# Side-chain requirements of a nanobody against a ribonuclease P protein

The target was the ribonuclease P protein component from Chthonomonadales, or possibly one domain of it: MLPALNRLRKNRDFRTAYAKGRSHVHPLAVLYILKRRQTEDRLGKPVTGIRIGFVVSKKQGKAVVRNRIKRRLREAIRQGKTLGVTSNLDLIFVGRSGLKDASWSEIQTAIDDLLQRGGLKEARGASPDTNSP

The starting binder was a 123-residue nanobody: QVQLQESGGGLVQAGGSLRLTCALSERIFAFRALGWFRQPPGKEREFVASLDVVDDTTHYTDSVKGRFTISRDNAENTLYLQMNSLKTEDTAVYYCAARPLVPDDDSDEYDYWGQGTQVTVSS

Here is the predicted structure of the unmutated complex.
Amino acid sequence: MLPALNRLRKNRDFRTAYAKGRSHVHPLAVLYILKRRQTEDRLGKPVTGIRIGFVVSKKQGKAVVRNRIKRRLREAIRQGKTLGVTSNLDLIFVGRSGLKDASWSEIQTAIDDLLQRGGLKEARGASPDTNSP
Amino acid sequence: QVQLQESGGGLVQAGGSLRLTCALSERIFAFRALGWFRQPPGKEREFVASLDVVDDTTHYTDSVKGRFTISRDNAENTLYLQMNSLKTEDTAVYYCAARPLVPDDDSDEYDYWGQGTQVTVSS
């Protein structure tokens, strides 16, 4: 079963990920990774799955570029079959200045490298999602 | 709740050196940029140096290039300003400042400020 992929929304949650998570640096981007402490929703149920935040400014890419990066990151995470259904992760993708001029191939390589170094993707093999739009 | 605290200021003779330290209450990786500003006597606060945390690049005002070096210690959550070849015109209250790492922040404004430390350069 694929983990749920939700949006990281609250500034407090961004700050917690920066303060307590680990990071991996690539020339095009930084990936912050936090294993969440268990939290509950309003009904007392545990919150599980992966939440993804993006810090990519308008100076680093237009809206269509930024949205494509978000989609590619989600697709790459789904390919990371080493994740269990009980994953409790907050991920924050932060664009660096080189992102503006990078090709799509370079951006995809950066995403894959960061996810592999973060333990979220294996280093090989074609993705079952490579044919998705 | 972000707190910045400067230290290391004092009185020094012209030509001397001083290192300012800024202790941050959060990890350096929580910020987009860190900076040093100064307010000379009777003048408005002015930019001295900045460090872009994400791009790992630095920028300096022209009057301090080659004399001042901004740096950081990620493990200690500390920003530094090494000031060499000090001149009397470097006399000022020095402030550290931080810009948070948040979505859609295209501003150059710094949100968090320390209380300042006095640097006095005597001839």

The site comprised helical residues of the target, including N11, F14, Y18, A19 and S97, strand residues including Y32, V55 and V94, and the loop residues G21 and R96. All structures and binding outcomes were computed rather than measured. Numbering is sequential along each chain, without an antibody scheme. Each step was compared with the parent, the best design up to that point.

## The CDR3 and CDR1 surfaces

The first step combined L to F at position 101 with D to G at position 106, and was predicted to underperform the parent. Binder L101 had packed against target Y18, Y32 and V94, with a backbone hydrogen bond to Y18. Phenylalanine lost that bond and the Y32 contact, and the pose shifted. Its rigid ring may have fitted poorly, although the peripheral glycine could also have contributed.

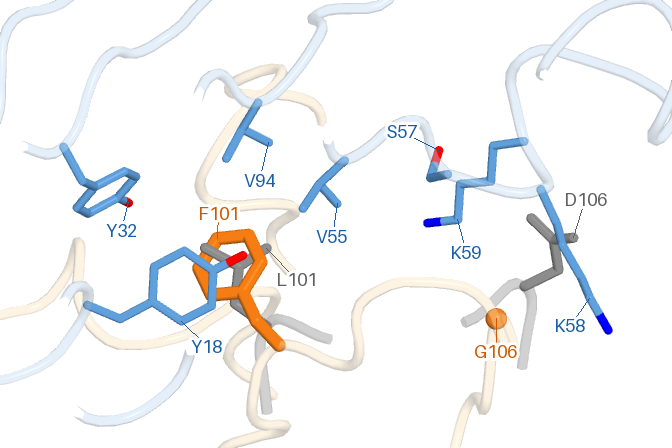
L to F at position 101 and D to G at position 106 near target Y18, Y32, V94 and K58, with old side chains gray, new ones orange and target residues blue. Here and below, any dashes link polar atoms that lie close in one sampled model; the text counts only contacts that most of the models share.

In the models, V to L at position 102 appeared to boost binding. Valine had only grazed target V55, whereas leucine packed against N11. Its longer reach plausibly buried more surface, although binder D55 lost a backbone hydrogen bond to target R96. This design became the parent.

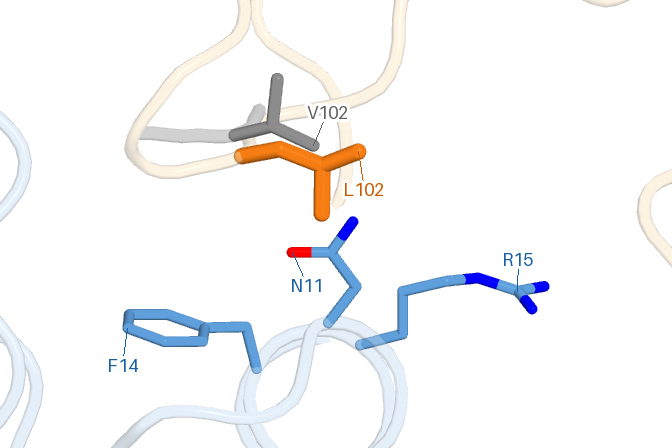
V to L at position 102, with target N11, F14 and R15.

Relative to the new parent, A to I at position 30 with Y to S at position 112 left predicted affinity about the same. Isoleucine added target A19 to the existing Y18 contact, while serine gave up a marginal contact with R15. Binder D55 gained bonds to target R96, but binder F29 left target Y32, so gains and losses may have cancelled. Neither mutation was kept.

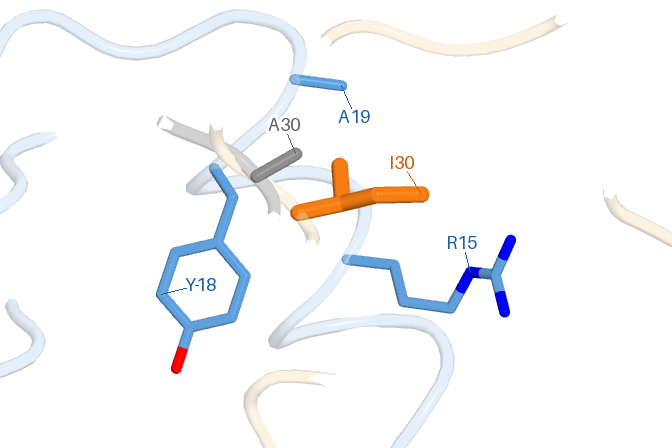
A to I at position 30, with target R15, Y18 and A19.

The binder carrying E to L at position 26 and R to A at position 27 was predicted to fall far below the parent. E26 had formed a salt bridge with target R15, and R27 had hydrogen-bonded to the backbone of target Y18 and G21 while packing on A19. Neither replacement side chain could make polar bonds. Although leucine reached Y18, the pose shifted and binder V54 lost contacts with target V94 and R96.

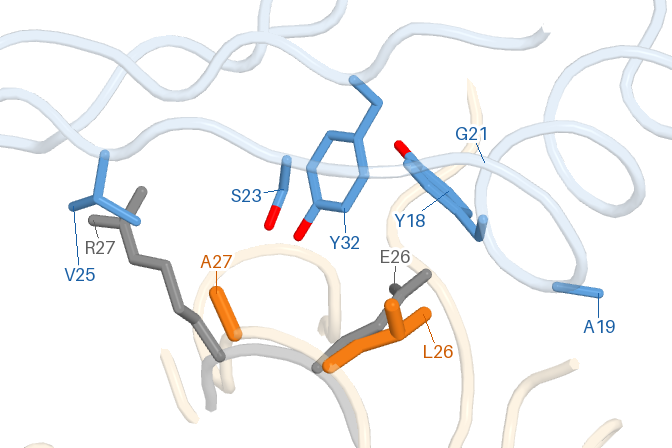
E to L at position 26 and R to A at position 27 near target Y18, A19 and G21, with the old binder laid onto the new pose.

F to L at position 29, together with D to N at position 108, appeared to improve modelled binding. Leucine preserved the packing and backbone hydrogen bond with target Y32, while position 108 lost its faint contact with K59. Binder D106 also parted from target K58. The contacts did not explain the gain, and neither mutation could be credited alone. Both passed into the new parent.

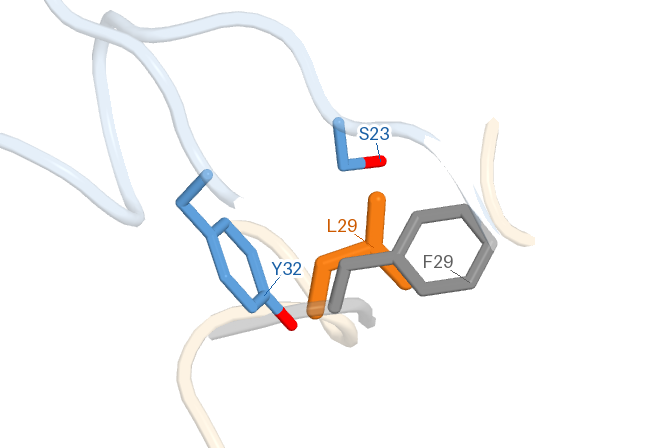
F to L at position 29, with target S23 and Y32.

## CDR1 and the target backbone at residues 18 to 21

Against this parent, R to S at position 27 with A to I at position 30 showed a large loss of predicted affinity. The parent's arginine bonded to the backbone of target Y18, A19 and G21. Serine merely brushed V25 in a different pose, where isoleucine packed on target Y18 and Y32. Since I30 had been tolerated earlier, position 27 was the likelier cause.

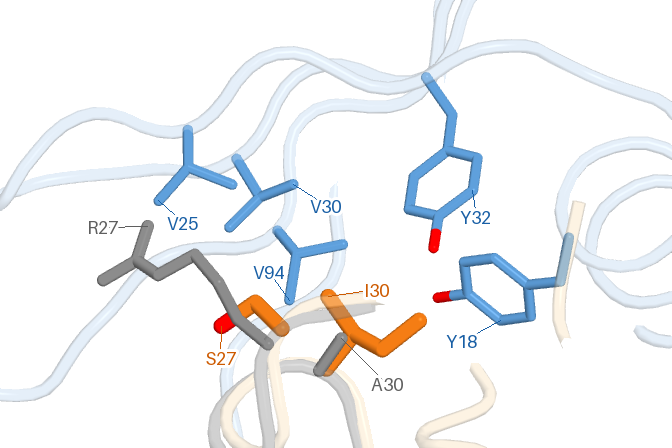
R to S at position 27 and A to I at position 30 near target Y18, V25 and Y32, with the old binder laid onto the new pose.

R to I at position 27, assessed alone, was also predicted to underperform the parent by a wide margin. The backbone bonds and A19 packing disappeared, and isoleucine lay against target V25 in another pose. Arginine's guanidinium group, well suited to donating hydrogen bonds to carbonyls, may therefore have helped orient the binder.

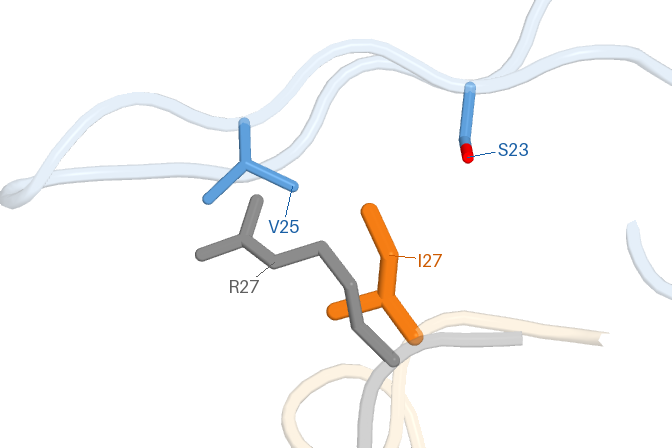
R to I at position 27 near target S23 and V25, with the old binder laid onto the new pose.

R to Y at position 27 appeared to compromise modelled binding, though less severely. Tyrosine retained packing on target A19 but made none of the backbone bonds, suggesting that bulk replaced only part of arginine's role.

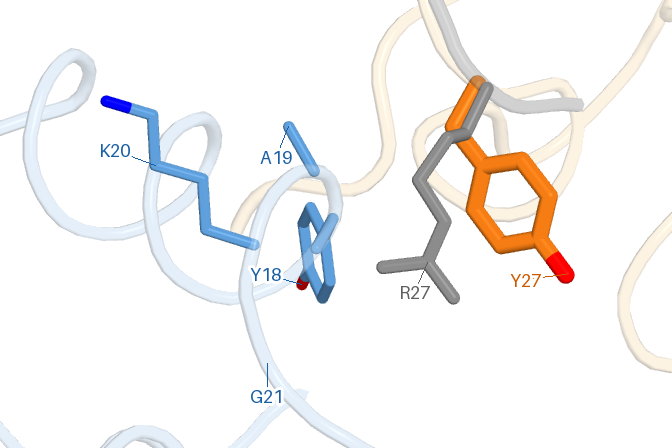
R to Y at position 27, with target Y18, A19, K20 and G21.

## Contacts along the target's strands and around S97

Compared with the parent, R to K at position 32 lowered predicted affinity. This CDR1 arginine had only skimmed target V55, V94 and G95, and lysine made no steady contact. Charge was conserved, so arginine's shape may have mattered, but such faint contacts explained little.

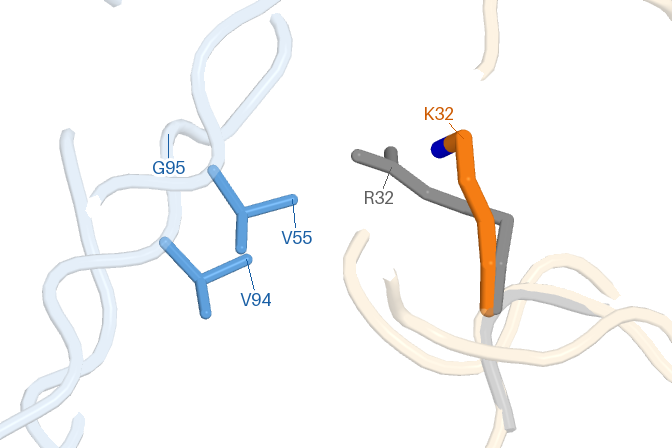
R to K at binder position 32, with target V55, V94 and G95.

The pairing of L to I at position 101 with D to E at position 106 was predicted to underperform the parent. Isoleucine exchanged target Y32 for V55 and lost the backbone bond to Y18, while binder L102 left target N11. Glutamate gained contacts with target K58 and a salt bridge with R66, but these apparently did not compensate.

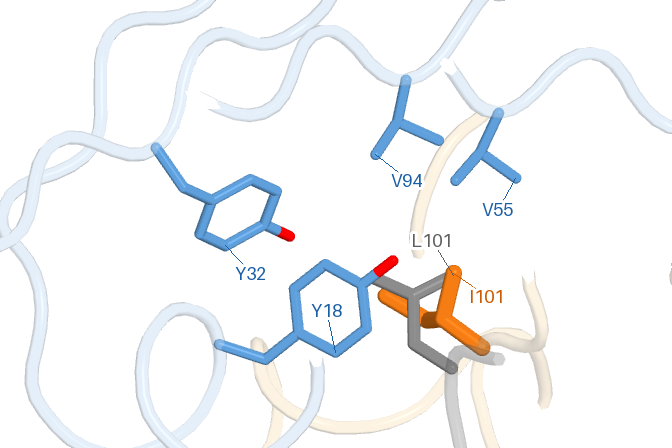
L to I at position 101, with target Y18, Y32, V55 and V94.

R to L at position 27 with P to T at position 103 appeared to weaken predicted binding sharply. The complex could not be modelled reliably, so new contacts were unknown. The pair removed both the arginine that bonded to the target backbone and the proline that packed on target F14, and their effects could not be separated.

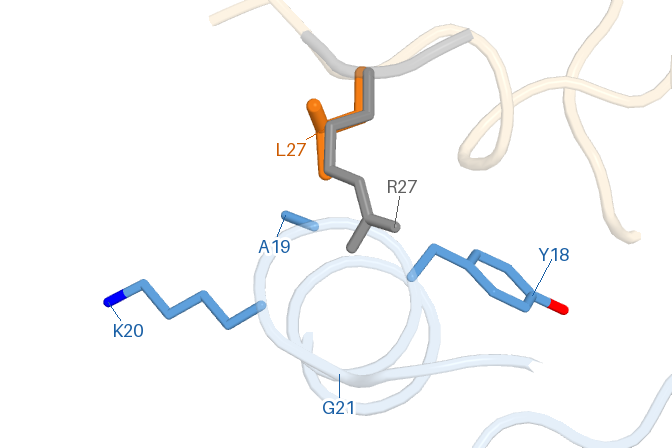
R to L at position 27 near target Y18, A19 and G21, with the variant laid onto the earlier design's pose.

With D to Y at position 55, the binder showed a large loss of computed affinity. This CDR2 aspartate had packed on target S97 and hydrogen-bonded to its backbone. Tyrosine bonded to Q60 instead and packed on Q60, R96 and S97. A compact acceptor beside a basic residue apparently suited this spot better than broader packing.

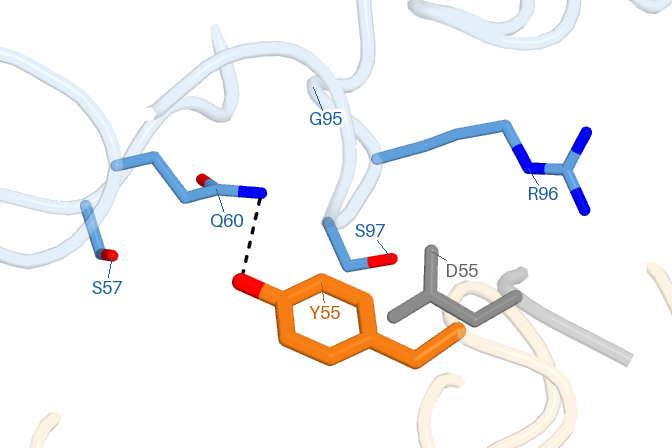
D to Y at position 55, with target Q60, R96 and S97.

## The surface around target Y18

L to F at position 29 with L to S at position 102 was predicted to underperform the parent. Phenylalanine kept the target Y32 contacts and added V25, but serine lost the packing on N11. Binder R27 also lost its hold on target A19, and binder L101 its backbone bond to Y18. The result agreed with the earlier benefit of leucine at 102, without isolating it.

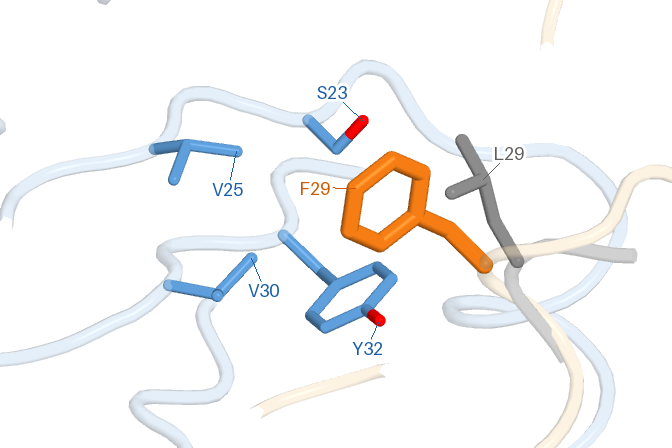
L to F at position 29, with target S23, V25 and Y32.

A to V at position 30 appeared neutral for modelled binding and was not kept. Like isoleucine before it, valine added target A19 to the Y18 contact. The position seemed to have room for a larger aliphatic group without rewarding it.

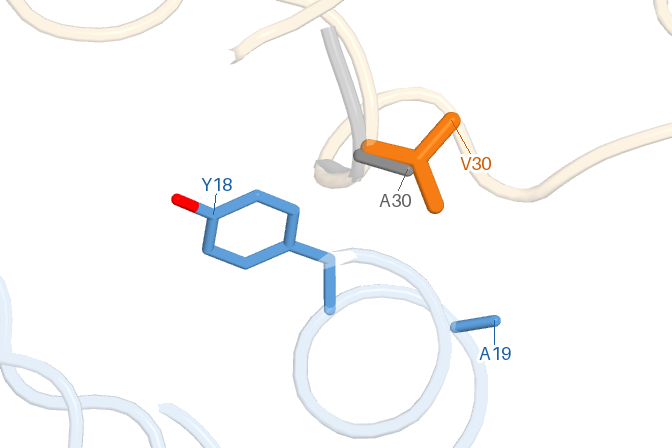
A to V at position 30, with target Y18 and A19.

In comparison with the parent, R to N at position 27 reduced predicted affinity. Asparagine packed on target A19 but made no backbone bonds, perhaps because its amide lacked arginine's reach. Binder L101 also lost contact with target Y32.

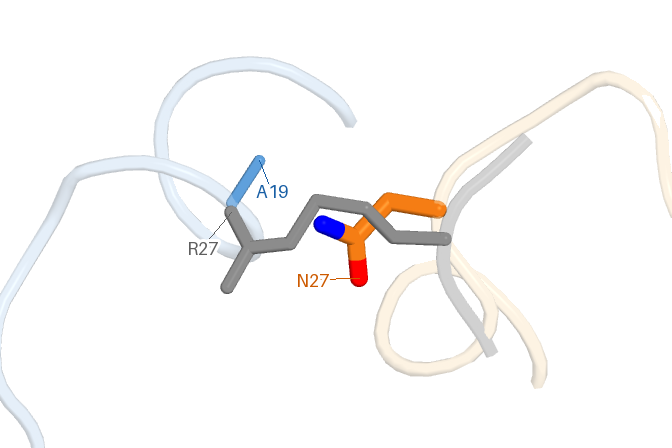
R to N at position 27 beside target A19, with the old binder laid onto the new pose.

L to D at position 101 was predicted to perform far worse than the parent, and gave no dependable pose. A carboxylate would be costly to bury against target Y18, Y32 and V94, where leucine had supplied a nonpolar surface.

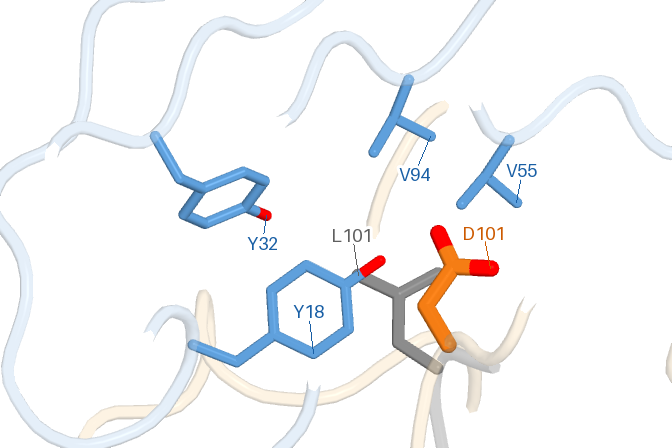
L to D at position 101, with target Y18, Y32, V55 and V94.

L to M at position 101 appeared to compromise modelled binding. Methionine retained leucine's packing partners and the backbone bond to target Y18, so the contacts offered no explanation. Its flexible, unbranched chain may have fitted less snugly.

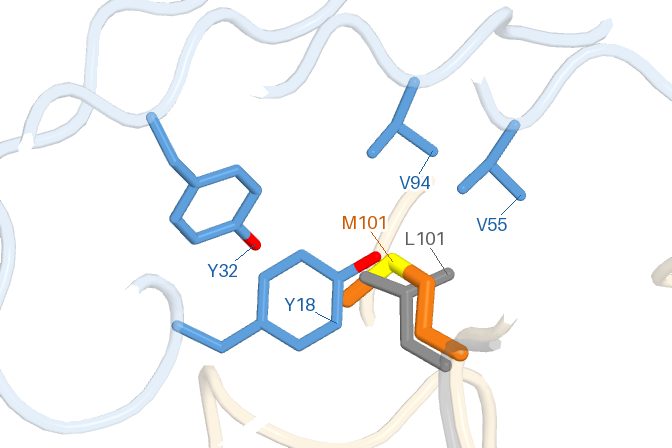
L to M at position 101, with target Y18, Y32, V55 and V94.

The binder carrying D to E at position 56 and L to F at position 101 showed a large loss of predicted affinity. Position 56 moved from no steady contact to grazing target R96. Phenylalanine again lost target Y32 and the Y18 backbone bond, while binder R32 came near the like-charged target K59. The repeated losses implicated F101, though it was never tested alone.

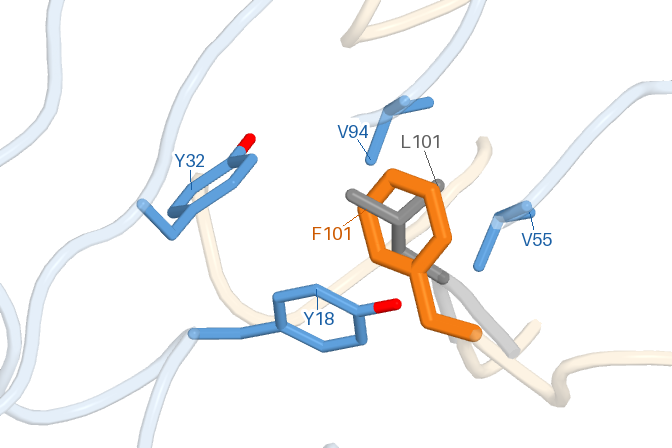
L to F at position 101, with target Y18, Y32, V55 and V94.

## The preferred interface

The best design carried F to L at position 29, V to L at position 102 and D to N at position 108. It was predicted to bind far better than the starting nanobody, with moderate confidence in the modelled interface.

Its sequence was: QVQLQESGGGLVQAGGSLRLTCALSERILAFRALGWFRQPPGKEREFVASLDVVDDTTHYTDSVKGRFTISRDNAENTLYLQMNSLKTEDTAVYYCAARPLLPDDDSNEYDYWGQGTQVTVSS

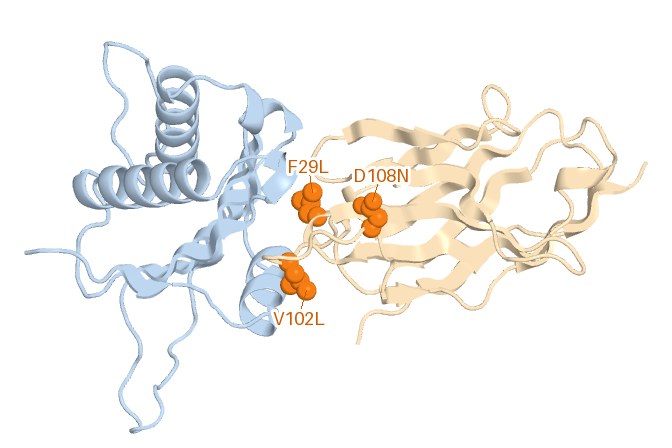
The whole final complex, with the target pale blue, the binder pale orange and side chains that differ from the start as orange spheres.

The predictions favored a long hydrogen-bond donor, arginine, at binder position 27 to engage the backbone of target Y18, A19 and G21. They favored leucine at 101 against target Y18, Y32 and V94, leucine at 102 to reach N11, and a compact aspartate at 55 beside S97. Leucine at 29 and asparagine at 108 were supported only as a pair, and position 30 tolerated modest aliphatic growth. Binder V54 on target V94 and R96, and binder P103 on target F14, completed the interface but were never varied alone.

The models disfavored every tested replacement of binder R27 or L101, especially a charge at 101, as well as tyrosine at 55 and lysine at 32. On this surface they generally favored preserving backbone hydrogen bonds and aliphatic fit over adding bulk or peripheral salt bridges.